# Substitutions in a minibinder against a DUF2513 domain

The target is a DUF2513 domain-containing protein from Pseudomonadota.

Target sequence: MDVIREIVLAVSVASEPVSSVDGISEEDFASHAQLLEEAGLIGAAILPPGKRIATDATIFRLTWAGHEFADSVRDPKVWAKTKQAAAVGGGFTIDLLKDLAKGLIKKQVEDLTGVKL

Starting binder sequence: SSLSRREREDLKEYIESYMTYIRDEVPDDDDDDEKLVREFKSFFVKIFRRLPGAIDEDFKERYVRALRNGNAKTIRELKEEVLDELEELLRELD

A model of the two together, with the target as the first chain:
């Protein structure tokens, strides 16, 4: 799952489309970009399109939700807890990770401010 | 020697997605033409390895020509030329 975080953070700071990330294979980059696009976190061109296994990708940007996810998981402590919570659930999806990371940030704010939401 | 019909359709959709990005998200008034030329070259390399040989040579010549004086052109002019060449490539993939 660290591949997901690395891609999203790389895109979050990129000034031009991202086609690769150092340390991530082309195959892993393409397949994870496909998952991120399906979850609505990025805008990208995916080859082949649809539900087939992606072999290539170019990521143009994060969506609004993608920026929220990047901001949440940028904190390594939030990311570690997000992965731990997902492991208890018995599976990993991008939607689950997104929801867990958002929930953990909300809890941090509640703990710091004393305001329940 | 050639791509299947499905492979051609997939590649067309991939190129079309990139053309939409160029039209909608690359500003006409961006000052960094060297970065843009590098980006267009990077995309060219990416699709080049997937093109059939005959299309490959024609497209390569036209695309390189469009970029040859990229730094001497406005960003809008560069975008228009690249889009024109990608539209022709789409037609050749039909």
């Amino acid at each position: 799952m660290d591949v997901i975080r690395e891609i999203v953070l790389a895109v979050s700071v990129a000034s031009e489309p991202v086609s690769s990330v150092d340390g991530i294979s082309e195959e892993d980059f393409a397949s994870h970009a496909q998952l991120l696009e399906e979850a609505g976190l990025i805008g990208a061109a995916i080859l082949p399109p649809g539900k087939r296994i992606a072999t290539d990708a170019t990521i143009f940007r994060l969506t609004w939700a993608g920026h929220e996810f990047a901001d949440s998981v940028r904190d390594p402590k939030v990311w570690a807890k997000t992965k731990q919570a997902a492991a208890v659930g018995g599976g990993f999806t991008i939607d689950l990770l997104k929801d867990l990371a958002k929930g953990l940030i909300k809890k941090q704010v509640e703990d710091l401010t004393g305001v329940k939401l | 020697s050639s791509l299947s019909r499905r492979e051609r359709e997939d590649l067309k959709e991939y190129i079309e997605s990139y053309m939409t990005y160029i039209r909608d998200e690359v500003p006409d008034d961006d000052d960094d033409d060297e970065k843009l030329v590098r980006e267009f070259k990077s995309f060219f390399v990416k699709i080049f390895r997937r093109l059939p040989g005959a299309i490959d040579e024609d497209f390569k010549e036209r695309y390189v020509r469009a970029l040859r004086n990229g730094n001497a052109k406005t960003i809008r002019e560069l975008k228009e030329e690249v889009l024109d060449e990608l539209e022709e490539l789409l037609r050749e993939l039909d």

All structures and outcomes described here were computed with a structural model and remain untested by experiment.

## Y18F + E25Q

Computed binding went down with Y18F + E25Q, so the starting design remained the template, the best design so far. In the binder's first helix, Tyr18 had packed against target Phe60, and Glu25 had formed a salt bridge with target Arg61. Phenylalanine kept the ring, but neutral glutamine could not keep the charge pairing, a plausible cost. The variant could not be placed reliably on the target.

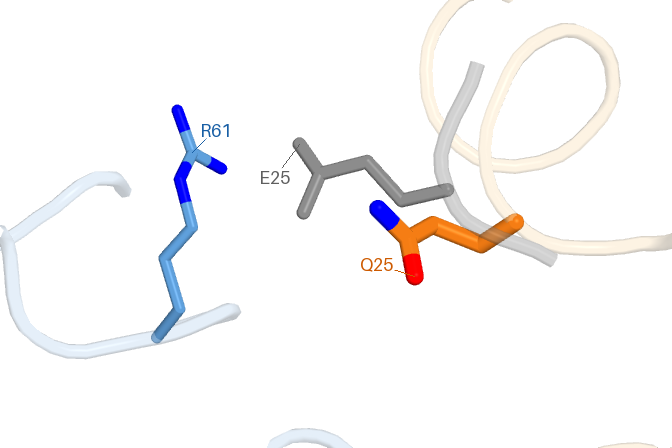
E25Q near target Arg61, with the variant laid onto the template's pose, the old side chain gray, the new one orange and target residues blue. Each close-up shows one of several predicted models, with close polar atoms joined by dashes; the description keeps to bonds found in a majority of the models.

## D10H + R49M

This pair also lowered computed binding and left the pose uncertain. Binder Asp10, in helix 1, had rested against the target's Pro48–Pro49 loop and paired with its Arg52. Binder Arg49, in helix 2, had paired with target Glu26 and Asp56. Either loss of complementary charge could have been responsible.

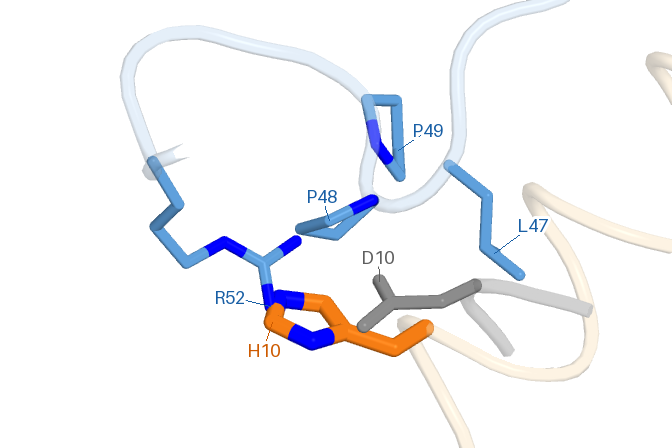
D10H beside target Leu47, Pro48, Pro49 and Arg52, overlaid on the template's pose.

## Y14F + E25D

With Y14F + E25D, computed binding fell. Binder Tyr14 had lain on the target's Ala45–Ile46–Leu47 strand and hydrogen-bonded to its Thr58. Phenylalanine lacks the hydroxyl, while the shorter aspartate at position 25 may have struggled to reach target Arg61. No dependable pose emerged to distinguish these explanations.

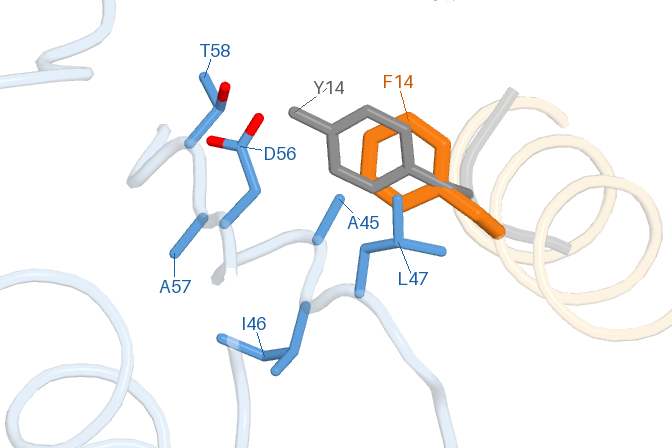
Y14F beside target Ala45 to Leu47 and Asp56 to Thr58.

## D10L + L11F + E39D

Computed binding dropped for this variant, whose placement was again unclear. Leucine removed the charge facing target Arg52, and phenylalanine added bulk where binder Leu11 had only grazed target Leu47. Aspartate shortened binder Glu39, which had touched target Pro17 from helix 2. The lost charge was a possible cause, though not isolated.

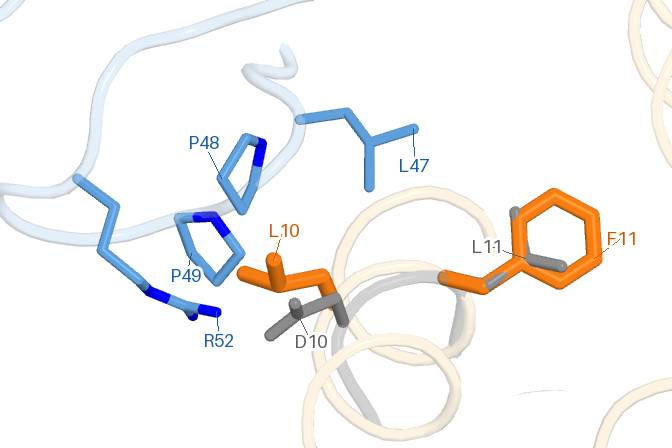
D10L and L11F near target Leu47, Pro48, Pro49 and Arg52, overlaid on the template's pose.

## R6Q + D10Q + L11M

These substitutions sent computed binding down. Binder Arg6 had sat against target Arg52, so glutamine there might have eased repulsion. However, D10Q removed the acid paired with that same arginine, and L11M put a more flexible chain near target Leu47. The new contacts could not be established.

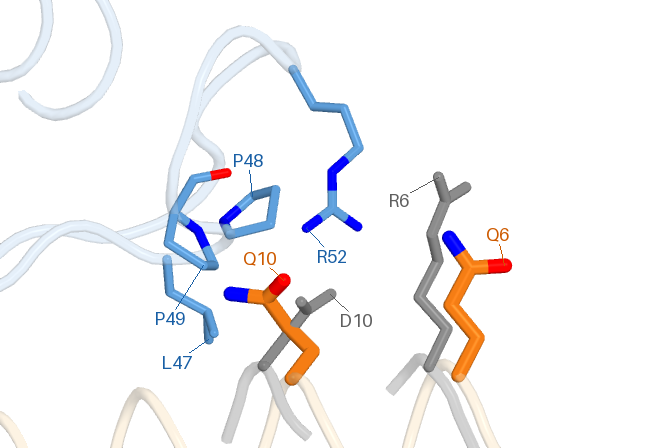
D10Q and R6Q near target Leu47, Pro48, Pro49 and Arg52, overlaid on the template's pose.

## E25K + K46T

E25K + K46T reduced computed binding and yielded no trustworthy pose. Lysine put a positive charge where binder Glu25 had paired with target Arg61. In helix 2, short, neutral threonine could not reproduce the salt bridge from Lys46 to target Asp56. Both changes probably worsened the charge match.

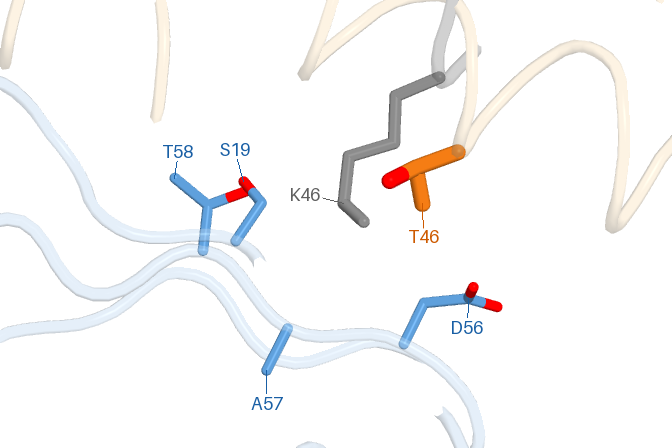
K46T near target Ser19, Asp56, Ala57 and Thr58.

## Y14M + K46R

Computed binding declined with Y14M + K46R, and the binder's position was uncertain. Arginine preserved the charge facing target Asp56, whereas methionine gave up both the hydroxyl and the flat ring that had covered the target strand. That made position 14 the likelier cause, though arginine's bulk could also have mattered.

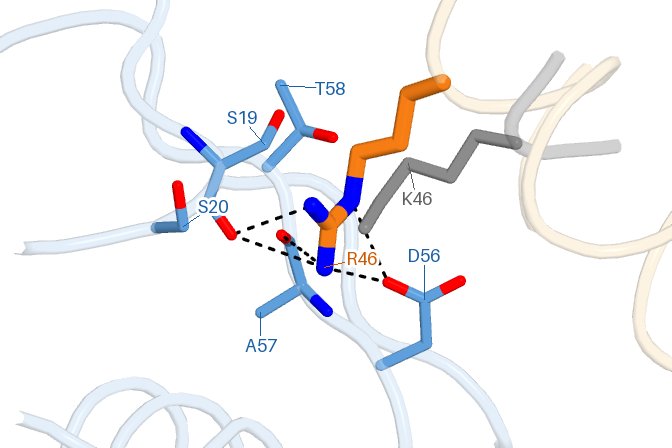
K46R near target Ser19, Ser20, Asp56, Ala57 and Thr58.

## Y14F + S17A + K35G

Computed binding went up, and Y14F + S17A + K35G became the template. Binder Phe14 still covered target Ala45, Ile46 and Leu47, without the hydrogen bond to Thr58. Ala17, like the serine before it, packed on target Ala45, now methyl against methyl. Gly35, in helix 2, gave up the lysine's hydrogen bond to the backbone of target Ser15.

The pose shifted. Binder Leu11 settled onto target Leu47, while binder Tyr18 reached Ala45 and took over the hydrogen bond to Thr58. Binder Arg6 and Glu39 lost their packing on target Arg52 and Pro17, respectively, and Lys46 lost its salt bridge to Asp56. A better nonpolar fit may have outweighed these losses, though no single substitution could be credited. The Tyr14 hydroxyl was evidently dispensable here, casting more suspicion on E25D in the earlier pairing.

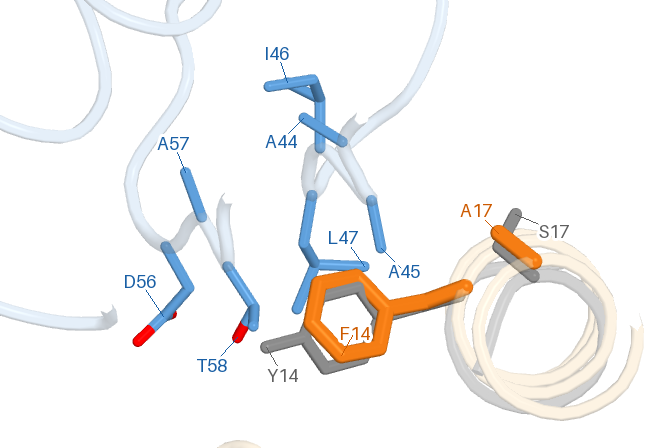
Y14F and S17A against target Ala44 to Leu47 and Asp56 to Thr58.

## L36Q + R68E

L36Q + R68E raised computed binding and was carried forward. Neither position, in binder helices 2 and 3, touched the target steadily before or after. A salt bridge between binder Arg50 and target Glu16 even disappeared, so the contacts did not explain the gain.

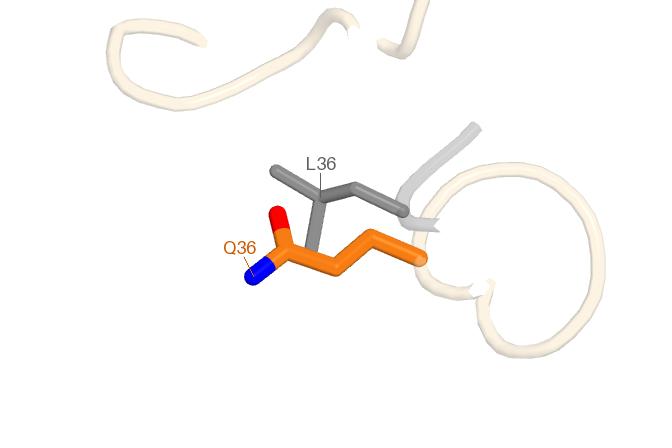
L36Q, with no target residue close enough to be drawn.

## R6Y + D10M

Computed binding fell sharply with R6Y + D10M, and no reliable pose was found. Tyrosine removed the like charge beside target Arg52, but methionine removed the opposite charge that had paired with it. Once again, replacing binder Asp10 accompanied a loss, suggesting that this loop needed more than nonpolar packing.

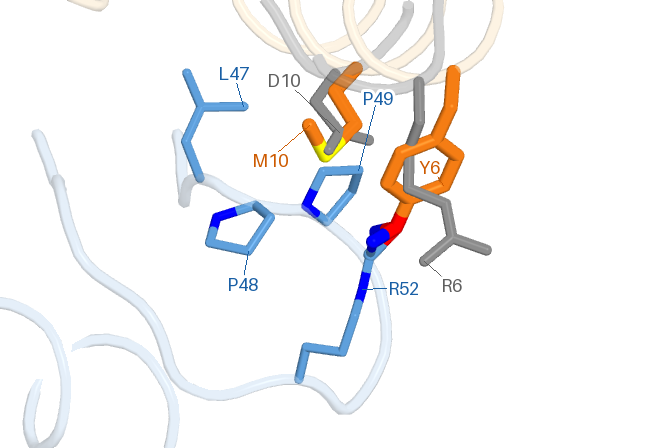
D10M and R6Y near target Leu47, Pro48, Pro49 and Arg52.

## Y63K + I75R + E92M

Computed binding rose with these substitutions, giving a new template. Position 63, in binder helix 3, and positions 75 and 92, in helix 4, made no lasting target contact in either design. The salt bridge from binder Arg50 to target Glu16 returned. It may have helped, but the contacts did not show how these changes restored it.

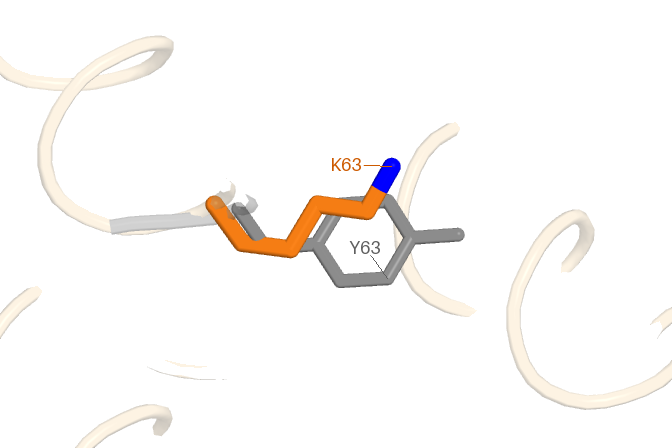
Y63K, with no target residue within drawing range.

## Y21F + E25K

A large drop in computed binding followed Y21F + E25K, leaving the pose unresolved. Binder Tyr21 had packed against target Pro17 and Phe60, and phenylalanine retained its ring. The charge reversal facing target Arg61 was the more drastic change and the likelier cause, although the missing hydroxyl could not be excluded.

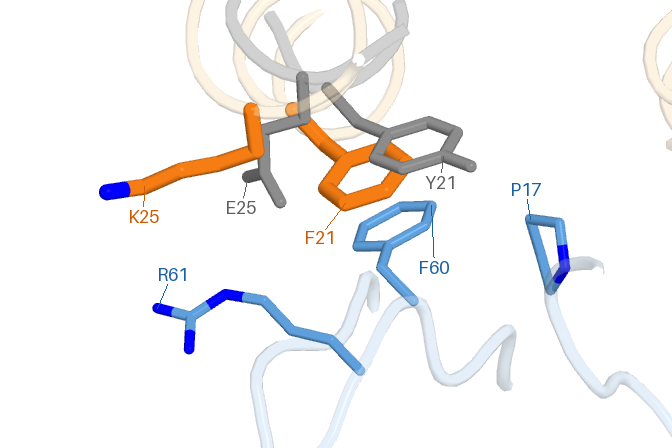
Y21F and E25K near target Pro17, Phe60 and Arg61.

## F14P + E25L

This variant drove computed binding far down and had no credible placement. Proline removed the binder ring lying on target Ala45 to Leu47 and, lacking a backbone amide hydrogen, probably disturbed helix 1. Leucine offered target Arg61 no counter-charge. Either change might have sufficed.

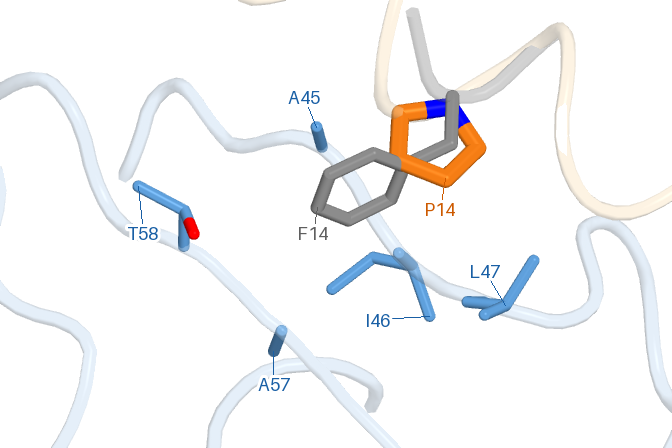
F14P beside target Ala45 to Leu47, Ala57 and Thr58, overlaid on the template's pose.

## L11V + F43L + R50Q

Computed binding went down steeply with L11V + F43L + R50Q. Binder Val11 only brushed target Leu47, where leucine had packed. In helix 2, Leu43 scarcely reached target Glu16 and Pro17, on which Phe43 had rested. Binder Gln50 exchanged the salt bridge with Glu16 for packing and a hydrogen bond with target Ser19. That new bond apparently could not compensate for the smaller side chains and lost charge.

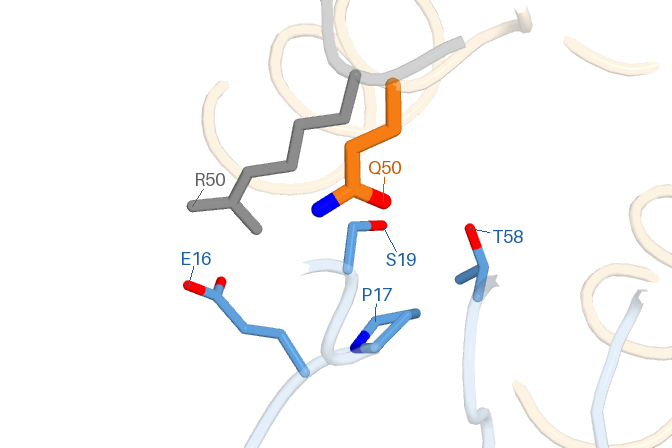
R50Q near target Glu16, Pro17, Ser19 and Thr58.

## Y18I + N71A

Y18I + N71A moved computed binding up and became the template. Binder Tyr18 had packed on target Thr58 and Phe60, whereas Ile18 touched only Phe60. Loop position 71 had no steady target contact either way. Helix 2 gained packing, with binder Lys46 on target Glu16, Ile47 on Pro17 and Arg50 on Ser19. The smaller side chain at position 18 may have let that helix settle closer, although its effect was not separated from N71A.

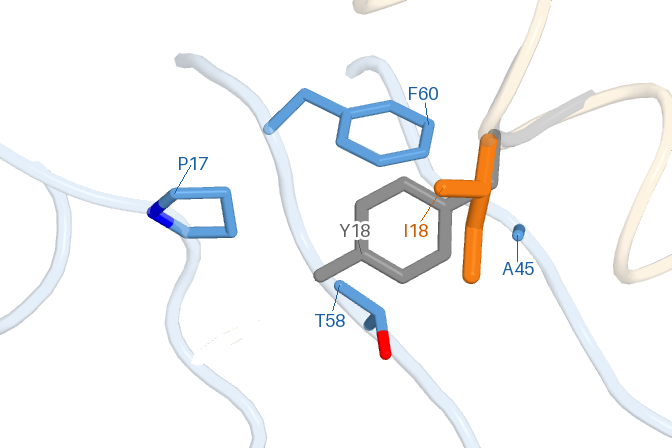
Y18I among target Pro17, Ala45, Thr58 and Phe60.

## I18Y + F48A

Computed binding decreased greatly with I18Y + F48A, and the template was kept. Binder Tyr18 again packed on target Thr58 and Phe60, but the pose shifted. Binder Phe43 left target Glu16 and Pro17, Lys46 moved from Glu16 to a salt bridge with Asp56, and binder Glu39 met Pro17. Position 48 had no steady target contact before or after. Since earlier templates had tolerated Tyr18, removing the Phe48 ring may have contributed by loosening the binder's own packing.

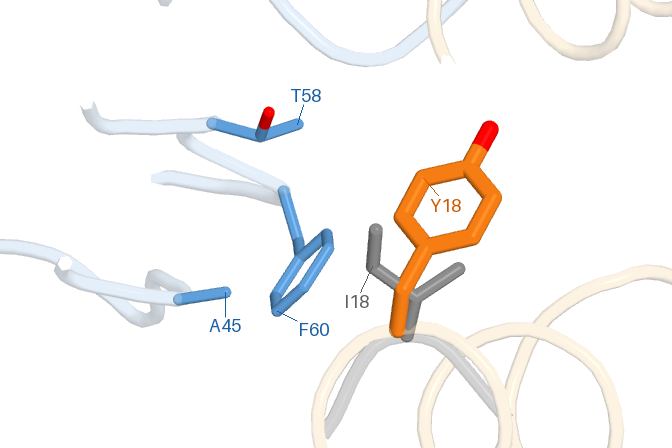
I18Y near target Ala45, Thr58 and Phe60.

## The resulting design

The best design was the Y18I + N71A variant, which carried Y14F + S17A + Y18I + K35G + L36Q + Y63K + R68E + N71A + I75R + E92M. Its computed binding was far above that of the start, and its interface was predicted with confidence.

Final binder sequence: SSLSRREREDLKEFIEAIMTYIRDEVPDDDDDDEGQVREFKSFFVKIFRRLPGAIDEDFKERKVRALENGAAKTRRELKEEVLDELEELLRMLD

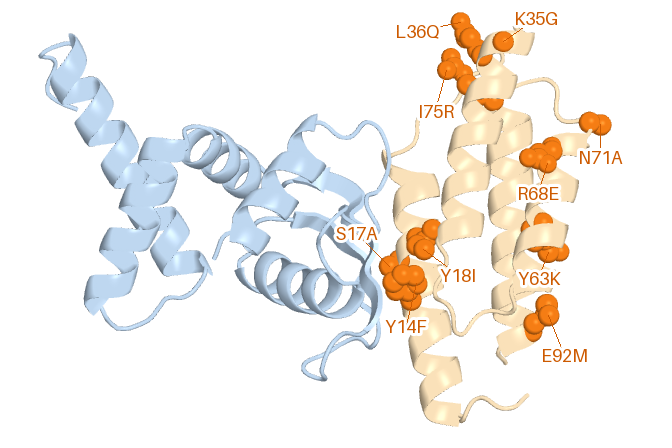
The final complex, with the target pale blue, the binder pale orange and side chains that differ from the start as orange spheres.

## What this target wants from a binder

The predictions favored a nonpolar face on helix 1. Binder Leu11, Phe14 and Ala17 supplied a full-length aliphatic chain, a ring and a methyl group against the target's Ala45–Leu47 strand. Binder Ile18 and aromatic Tyr21 covered target Phe60, with Tyr21 also reaching Pro17.

They also favored acids flanking this face: binder Asp10 for target Arg52 and Glu25 for Arg61. Every variant replacing either lost computed binding, although neither was changed alone. On helix 2, the preferred arrangement put nonpolar Phe43 and Ile47 on target Pro17, with positive Lys46 and Arg50 paired to target Glu16.

The modelled losses argued against neutralizing, shortening or reversing those acids, putting proline in helix 1, and shrinking binder Leu11, Phe43 or Phe48, with the caution that each change came with others.